Antibody variants against CowN

The target is the N(2)-fixation sustaining protein CowN from Paramagnetospirillum magneticum (residues unprefixed): MTATTQADRYISFSGIDCDGNAKIVLERVVALVALPEYANCFWDRFLIRLAEADKVGARKADELCLACSNTYYIEELFEAAGDEMGLAALRRLEDECC

The starting antibody Fv (heavy chain H:, light chain L:, each numbered sequentially): VH: EVQLVQSGAEVKKPGSSVKVSCKASGGGFRYYPVSWVRQAPGQGLEWMGAIFRMLDTTNYAQKFQGRVTITADESTSTAYMELSSLRSEDTAVYYCARAGFFGRPADYWGQGTLVTVSS VL: NFMLTQPHSVSESPGKTVTISCTRSSGEFTGRYFQWYQQRPGSAPTTVIYEADKRASGVPDRFSGSIDSSSNSASLTISGLKTEDEADYYCQSIEFEVPTLVFGGGTKLTVL

A model of the two together, with the target as the first chain:
């Protein structure tokens, strides 16, 4: 059994901005799916759900949940588009926040 | 329900400016573009420009480049269109419109704002 | 840039069928972003057809839309015309790289 110091836990915990990580990923998703070659019914409904989550008043938490629940489809989108920065942002989101 | 409510009618002199507001309710303000479209008396619909807060982009029709400024305040869910150097030809009803989703690019419309430019 | 051209006016009797055309001057249509709007006097436009051939909620099934790629045009067809269909109709498409809405000139439908 390994013990984690409280300072280590604080530093790791306080250094993670999950709302910001999700924002970066979602902005890249929106920029791609606005283009005709990536637009489809799935992404239309995704954006509707994203906008509906905004009504709750804790939209960043709702953004995080929506992004983490759809990482497979977001990865597929970024791969199809060759968006290496998007893939890196997605991996960071997955590793740190999901 | 998404609703767009615009500021009231204005009467302006040539050479002045007008700023029309468009307050959105129902959420989603950041996630879809808001367009400005005008309609002169007896004429068709004319796109002026759009703002998309999520991508921090603003685009203008070439005809209005240099005279129109479109801004938004995300905290109040309000878009603004300012048209400067007004002429009598700018007399029109000015609409804001928001996408329902990208396949419906102007699905929600404000009630329109009549701007009359007269000497 | 491209233009969308519509007839200035069309008229037809109640119960009959009318077709309103919309021709794109250059480049190919994409149905994805193509809409038809209805505008009654004194009111804002409302969507009747989206994605070229899908009816918006509450729009009667006597309204239909289509695209003809060979003539680079779209059509709005209204069958079983009613006097309440009397309105101005606009087609609309977009530029793709940066969303830019392009409207047709509008068509005044008169139901006699």
């Amino acid at each position: 059994m390994t013990a984690t110091t409280q300072a280590d836990r604080y530093i790791s915990f306080s250094g993670i901005d999950c709302d910001g990580n999700a924002k970066i990923v979602l902005e890249r998703v929106v920029a791609l799916v606005a283009l005709p070659e990536y637009a489809n019914c799935f992404w239309d409904r995704f954006l509707i759900r994203l906008a509906e989550a905004d009504k709750v008043g804790a939209r960043k938490a709702d953004e995080l949940c929506l992004a983490c629940s759809n990482t497979y489809y977001i990865e597929e989108l970024f791969e199809a588009a060759g968006d290496e920065m998007g893939l890196a942002a997605l991996r960071r989101l997955e590793d740190e926040c999901c | 329900e998404v609703q767009l409510v615009q500021s009231g009618a204005e009467v302006k002199k040539p050479g002045s400016s007008v700023k029309v507001s468009c307050k959105a309710s129902g959420g989603g303000f950041r996630y879809y573009p808001v367009s400005w479209v005008r309609q002169a008396p007896g004429q068709g619909l004319e796109w002026m420009g759009a703002i998309f807060r999520m991508l921090d982009t603003t685009n203008y029709a070439q005809k209005f480049q240099g005279r129109v400024t479109i801004t938004a305040d995300e905290s109040t869910s309000t878009a603004y269109m300012e048209l400067s150097s007004l002429r009598s030809e700018d007399t029109a009803v000015y609409y804001c419109a928001r996408a329902g989703f990208f396949g419906r690019p102007a699905d929600y419309w404000g009630q329109g704002t009549l701007v009359t430019v007269s000497s | 840039n491209f233009m969308l051209t519509q007839p200035h006016s069309v008229s037809e009797s109640p119960g009959k069928t009318v077709t309103i055309s919309c021709t794109r001057s250059s480049g190919e249509f994409t149905g994805r972003y193509f809409q038809w709007y209805q505008q009654r006097p004194g009111s804002a436009p409302t969507t009747v057809i989206y994605e070229a051939d899908k009816r918006a909620s509450g729009v009667p099934d006597r309204f239909s839309g289509s695209i003809d790629s060979s003539s680079n045009s779209a059509s709005l067809t209204i069958s079983g015309l009613k006097t309440e269909d009397e309105a101005d109709y606009y087609c609309q498409s977009i530029e793709f790289e940066v969303p830019t809405l392009v409207f047709g000139g509008g068509t005044k439908l008169t139901v006699l």

All structures here are computed, and each change's effect is inferred from a prediction of the interface rather than measured.

1. What does H:F29L/F52W/M54F do to the starting template? H:F29 grazes D54, H:F52 rests on V30, and H:M54 lies against L26, E27 and V30. Predicted affinity increases, and this variant becomes the template. H:L29 still only grazes D54, but H:W52 adds A34 and H:F54 adds K23 and L50. The larger aromatics probably cover more of the helical surface, though no single change can be credited.

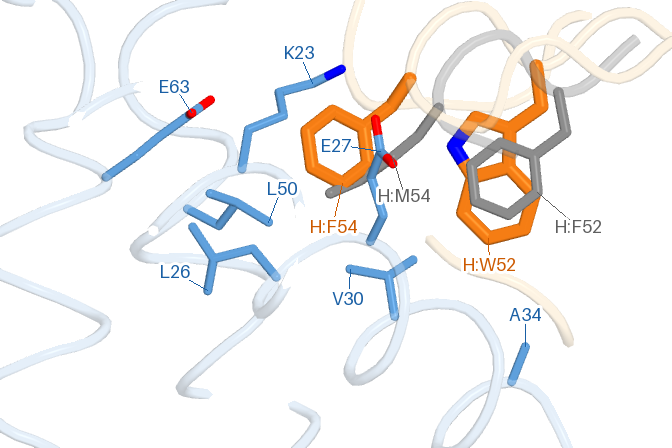
H:M54F and H:F52W near K23, L26, E27, V30, A34 and L50, with old side chains gray, new ones orange and target residues blue. Throughout, dashed lines are the polar contacts of just the one model drawn; some don't hold up in repeat predictions, and the text doesn't count them.

2. How does H:G28H fare, where glycine makes a backbone-to-backbone hydrogen bond with D54? Predicted affinity decreases sharply. The binder cannot be placed reliably, so its new contacts are unknown. A bulky ring may not fit where the backbones approach so closely.

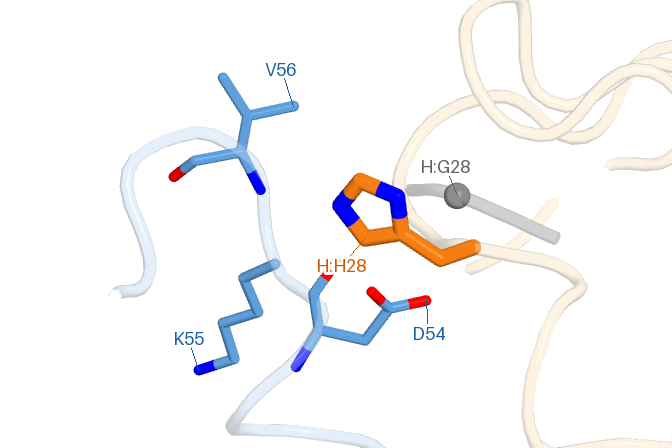
H:G28H beside D54, K55 and V56.

3. What follows from L:R32I/F96I? L:R32 touches A39 and N40 and forms a salt bridge with D44, while L:F96 leans on P36. The pair is predicted to be very harmful, and no dependable pose emerges. Isoleucine supplies neither a charge for D44 nor a flat ring for P36, and either loss could matter.

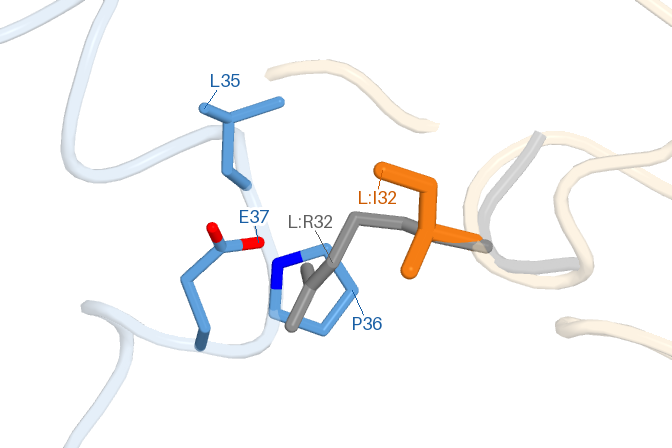
L:R32I with L35, P36 and E37, the old binder overlaid on the new pose.

4. What if L:R32Y replaces that same arginine beside A39, N40 and D44? Predicted affinity decreases. Tyrosine touches all three and hydrogen-bonds to D44 and the backbones of N40 and C41. However, the salt bridge is gone and H:F101 leaves L47, losses that may outweigh the new bonds in this template.

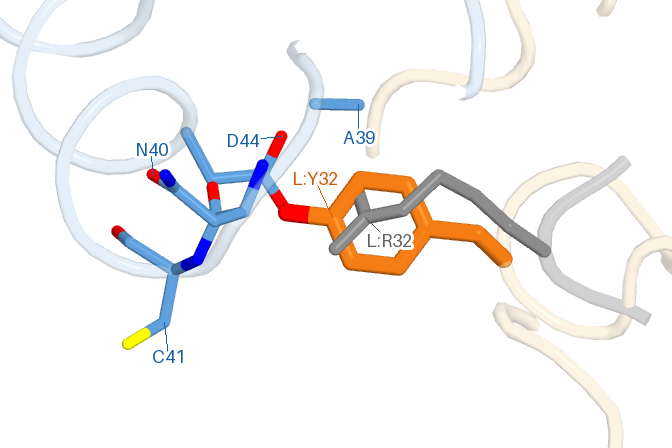
L:R32Y among A39, N40, C41 and D44.

5. What is the effect of H:R30N/Y32W/F101V? H:R30 pairs with E63 but sits near the like-charged K23, H:Y32 touches A51, and H:F101 touches L47. A large decrease in predicted affinity follows. The modelled complex is too uncertain to show whether the lost salt bridge, the larger ring or the shorter side chain is responsible.

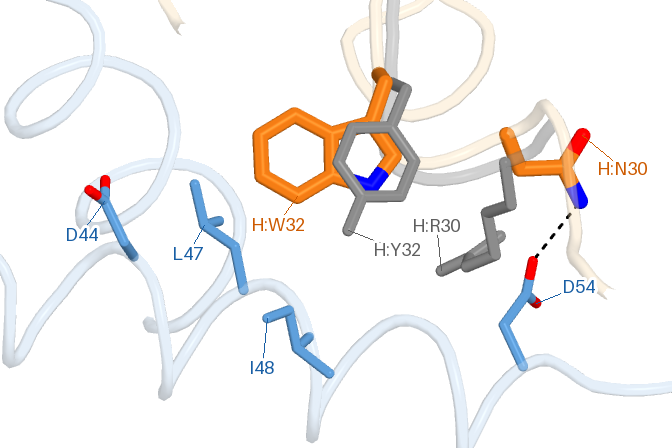
H:R30N and H:Y32W with D44, L47, I48 and D54, the old binder overlaid on the new pose.

6. How does H:R30Y/W52I compare with the template, where H:R30 lies by K23 and E63 and H:W52 covers V30 and A34? Predicted affinity is about the same, so the template stays. The pose shifts: H:Y30 meets R59, H:I52 finds no lasting contact, and H:F54 trades V30 and L50 for E63. Gains around R59 may offset the thinner cover over V30.

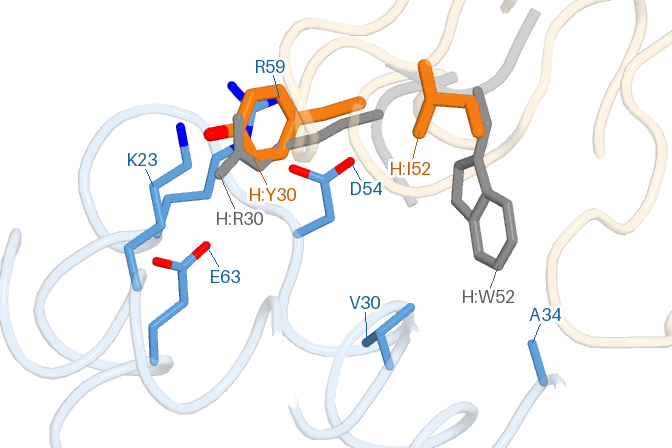
H:R30Y and H:W52I with K23, V30, A34, D54, R59 and E63.

7. What does H:G28N do at the glycine whose backbone bonds to D54? It is predicted to be harmless, but brings no clear gain and is not kept. Asparagine only brushes A51, D54 and K55. Glycine is apparently not essential, and a small amide may fit more easily than histidine's ring.

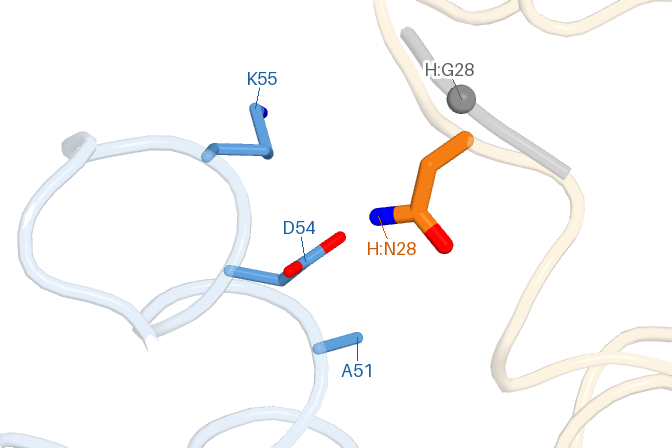
H:G28N near A51, D54 and K55.

8. What about H:R30Y alone, replacing the arginine that pairs with E63 near K23? The change is predicted to be helpful and enters the template. H:Y30 and H:Y31 both lie against R59, which gains a salt bridge with H:E74, although H:G28 loses its bond to D54. A neutral ring probably suits the positive K23 and R59 better than arginine does. This also suggests that H:W52I cancels the benefit in variant 6.

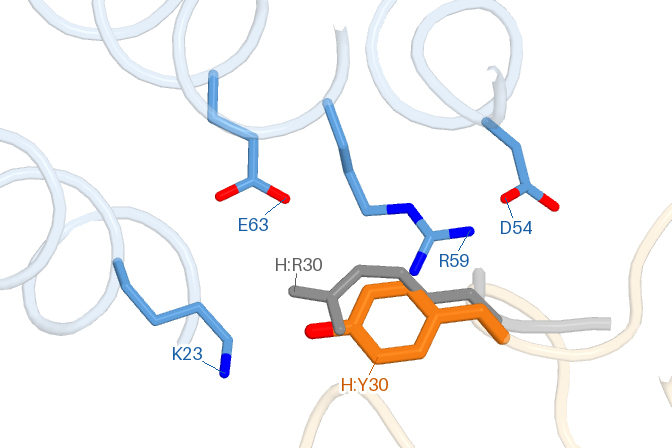
H:R30Y with K23, D54, R59 and E63.

9. What comes of H:F101L/L:R32Y? H:F101 now has no consistent partner, while L:R32 touches A39 and pairs with D44. Predicted affinity holds roughly level, and neither change is kept. H:L101 reaches I48, and L:Y32 touches A39 and hydrogen-bonds to D44. Given variant 4, the leucine's hydrophobic contact may compensate for the lost salt bridge, though the template also differs.

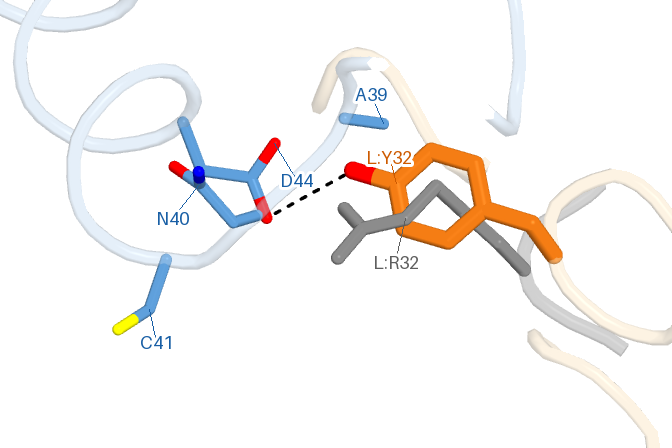
L:R32Y beside A39, N40, C41 and D44.

10. How does the template respond to H:Y32M/F54E/F102K? H:Y32 touches A51, H:F102 touches A34, and H:F54 spans K23, L26, E27, V30 and L50. Predicted affinity decreases steeply, leaving no trustworthy pose. Placing charges against largely nonpolar surface, one of them a glutamate near E27, is a plausible cause, but the three effects cannot be separated.

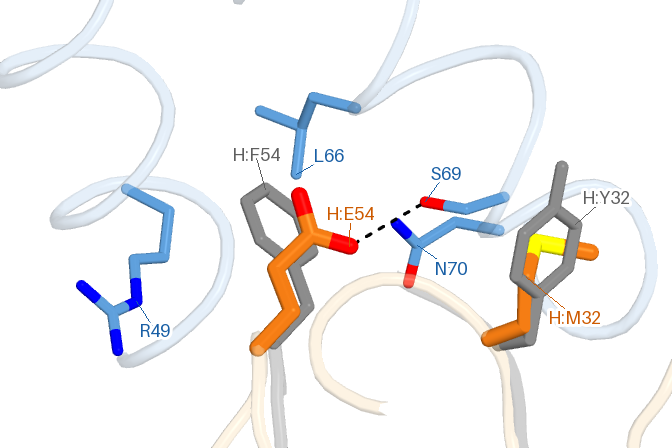
H:F54E and H:Y32M with R49, L66, S69 and N70, the old binder overlaid on the new pose.

11. What happens with H:F101A/F102P in CDR-H3? H:F101 lacks a stable contact, and H:F102 rests on A34. Predicted affinity increases, and both changes carry forward. H:A101 likewise has no regular partner, while H:P102 sits against L47 and A51. Proline may stiffen the loop, and shedding two bulky rings may help it settle against the helix.

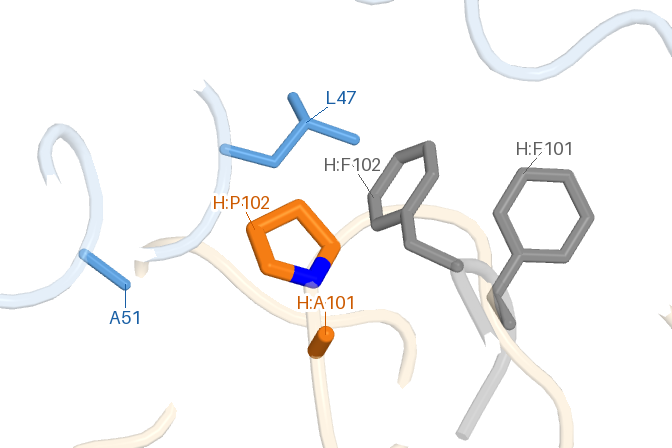
H:F102P and H:F101A with L47 and A51, the old binder overlaid on the new pose.

12. Where does H:G28S/W52M lead, with H:G28 now just grazing D54 and H:W52 resting on V30? The pair is predicted to be harmless but no real help, so the template stands. Serine hydrogen-bonds to D54, methionine hardly reaches V30, and H:R104 loses a salt bridge with D44. The gain and losses may balance.

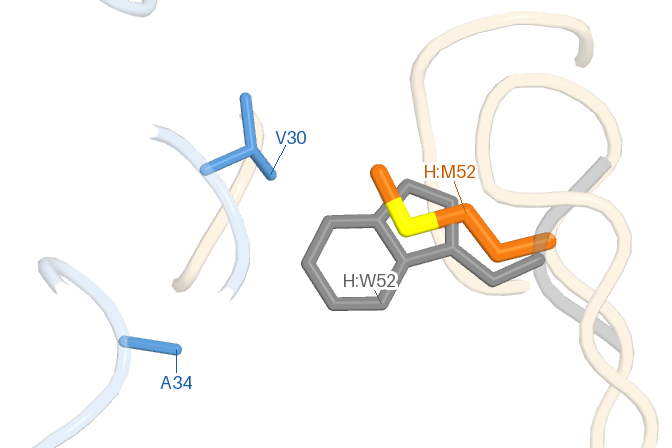
H:W52M near V30 and A34.

13. What does H:P102Y do where proline meets L47 and A51? It is predicted to be harmful, and proline stays. Tyrosine contacts D44 and I48 instead, while the salt bridges from H:R104 to D44 and H:E74 to R59 disappear. The large ring may push the binder away from those pairings.

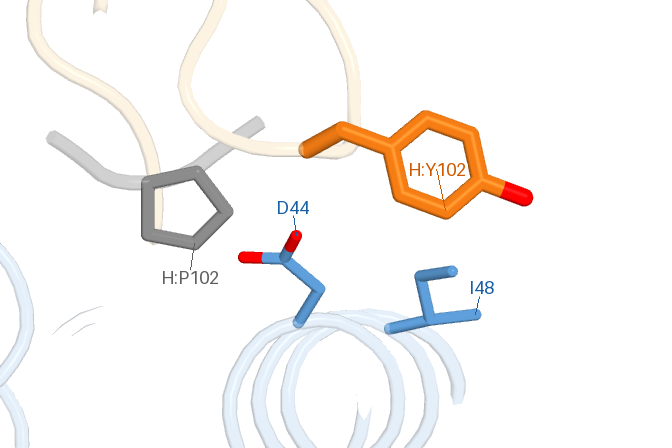
H:P102Y with D44 and I48, the old binder overlaid on the new pose.

14. How does H:G100L/L:T30L fare? H:G100 has no lasting target contact, and L:T30 touches P36. Predicted affinity increases, and both changes join the template. H:L100 lies against D44, L47 and I48, while H:P102 releases L47 and A51. L:L30 stays on P36, and H:Y30 gains a hydrogen bond to K23. Leucine covering the hydrophobic L47 and I48 is a likely reason, although neither change is tested alone.

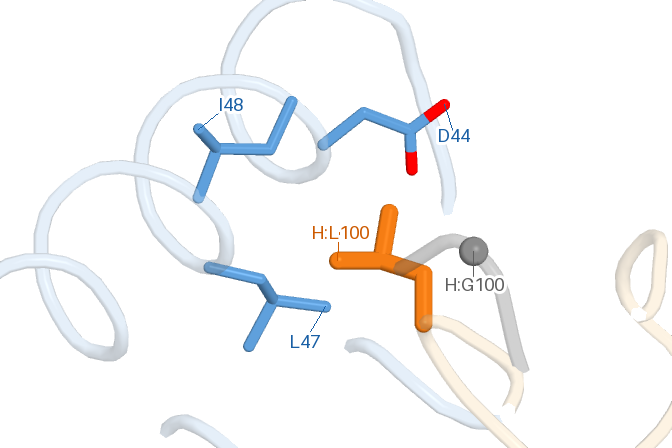
H:G100L with D44, L47 and I48, the old binder overlaid on the new pose.

Variant 14 is the best overall, with a confidently modelled interface and predicted affinity far above that of the start: VH: EVQLVQSGAEVKKPGSSVKVSCKASGGGLYYYPVSWVRQAPGQGLEWMGAIWRFLDTTNYAQKFQGRVTITADESTSTAYMELSSLRSEDTAVYYCARALAPGRPADYWGQGTLVTVSS VL: NFMLTQPHSVSESPGKTVTISCTRSSGEFLGRYFQWYQQRPGSAPTTVIYEADKRASGVPDRFSGSIDSSSNSASLTISGLKTEDEADYYCQSIEFEVPTLVFGGGTKLTVL

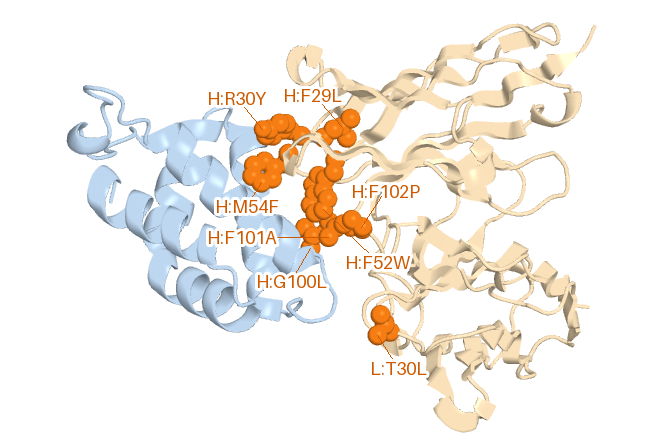
The final complex, with CowN pale blue, the binder pale orange and side chains that differ from the start as orange spheres.

Against CowN's helices, the predictions favor aromatics at H:52 and H:54, together spanning L26, V30, A34 and L50. They favor tyrosine at H:30 by K23 and R59, alongside H:Y31, which hydrogen-bonds to E63. In CDR-H3 they favor leucine at H:100 over L47 and I48, followed by compact alanine and proline. H:R104 and L:R32 supply positive charge for D44, while L:L30, L:Y33 and L:F96 gather nonpolar surface around the loop residue P36.

The predictions argue against histidine at H:28, tyrosine at H:102 and giving up the arginine at L:32 without compensation. Less certainly, because these changes come only in combinations, they also discourage isoleucine at H:52 or L:96 and charged side chains at H:54 or H:102.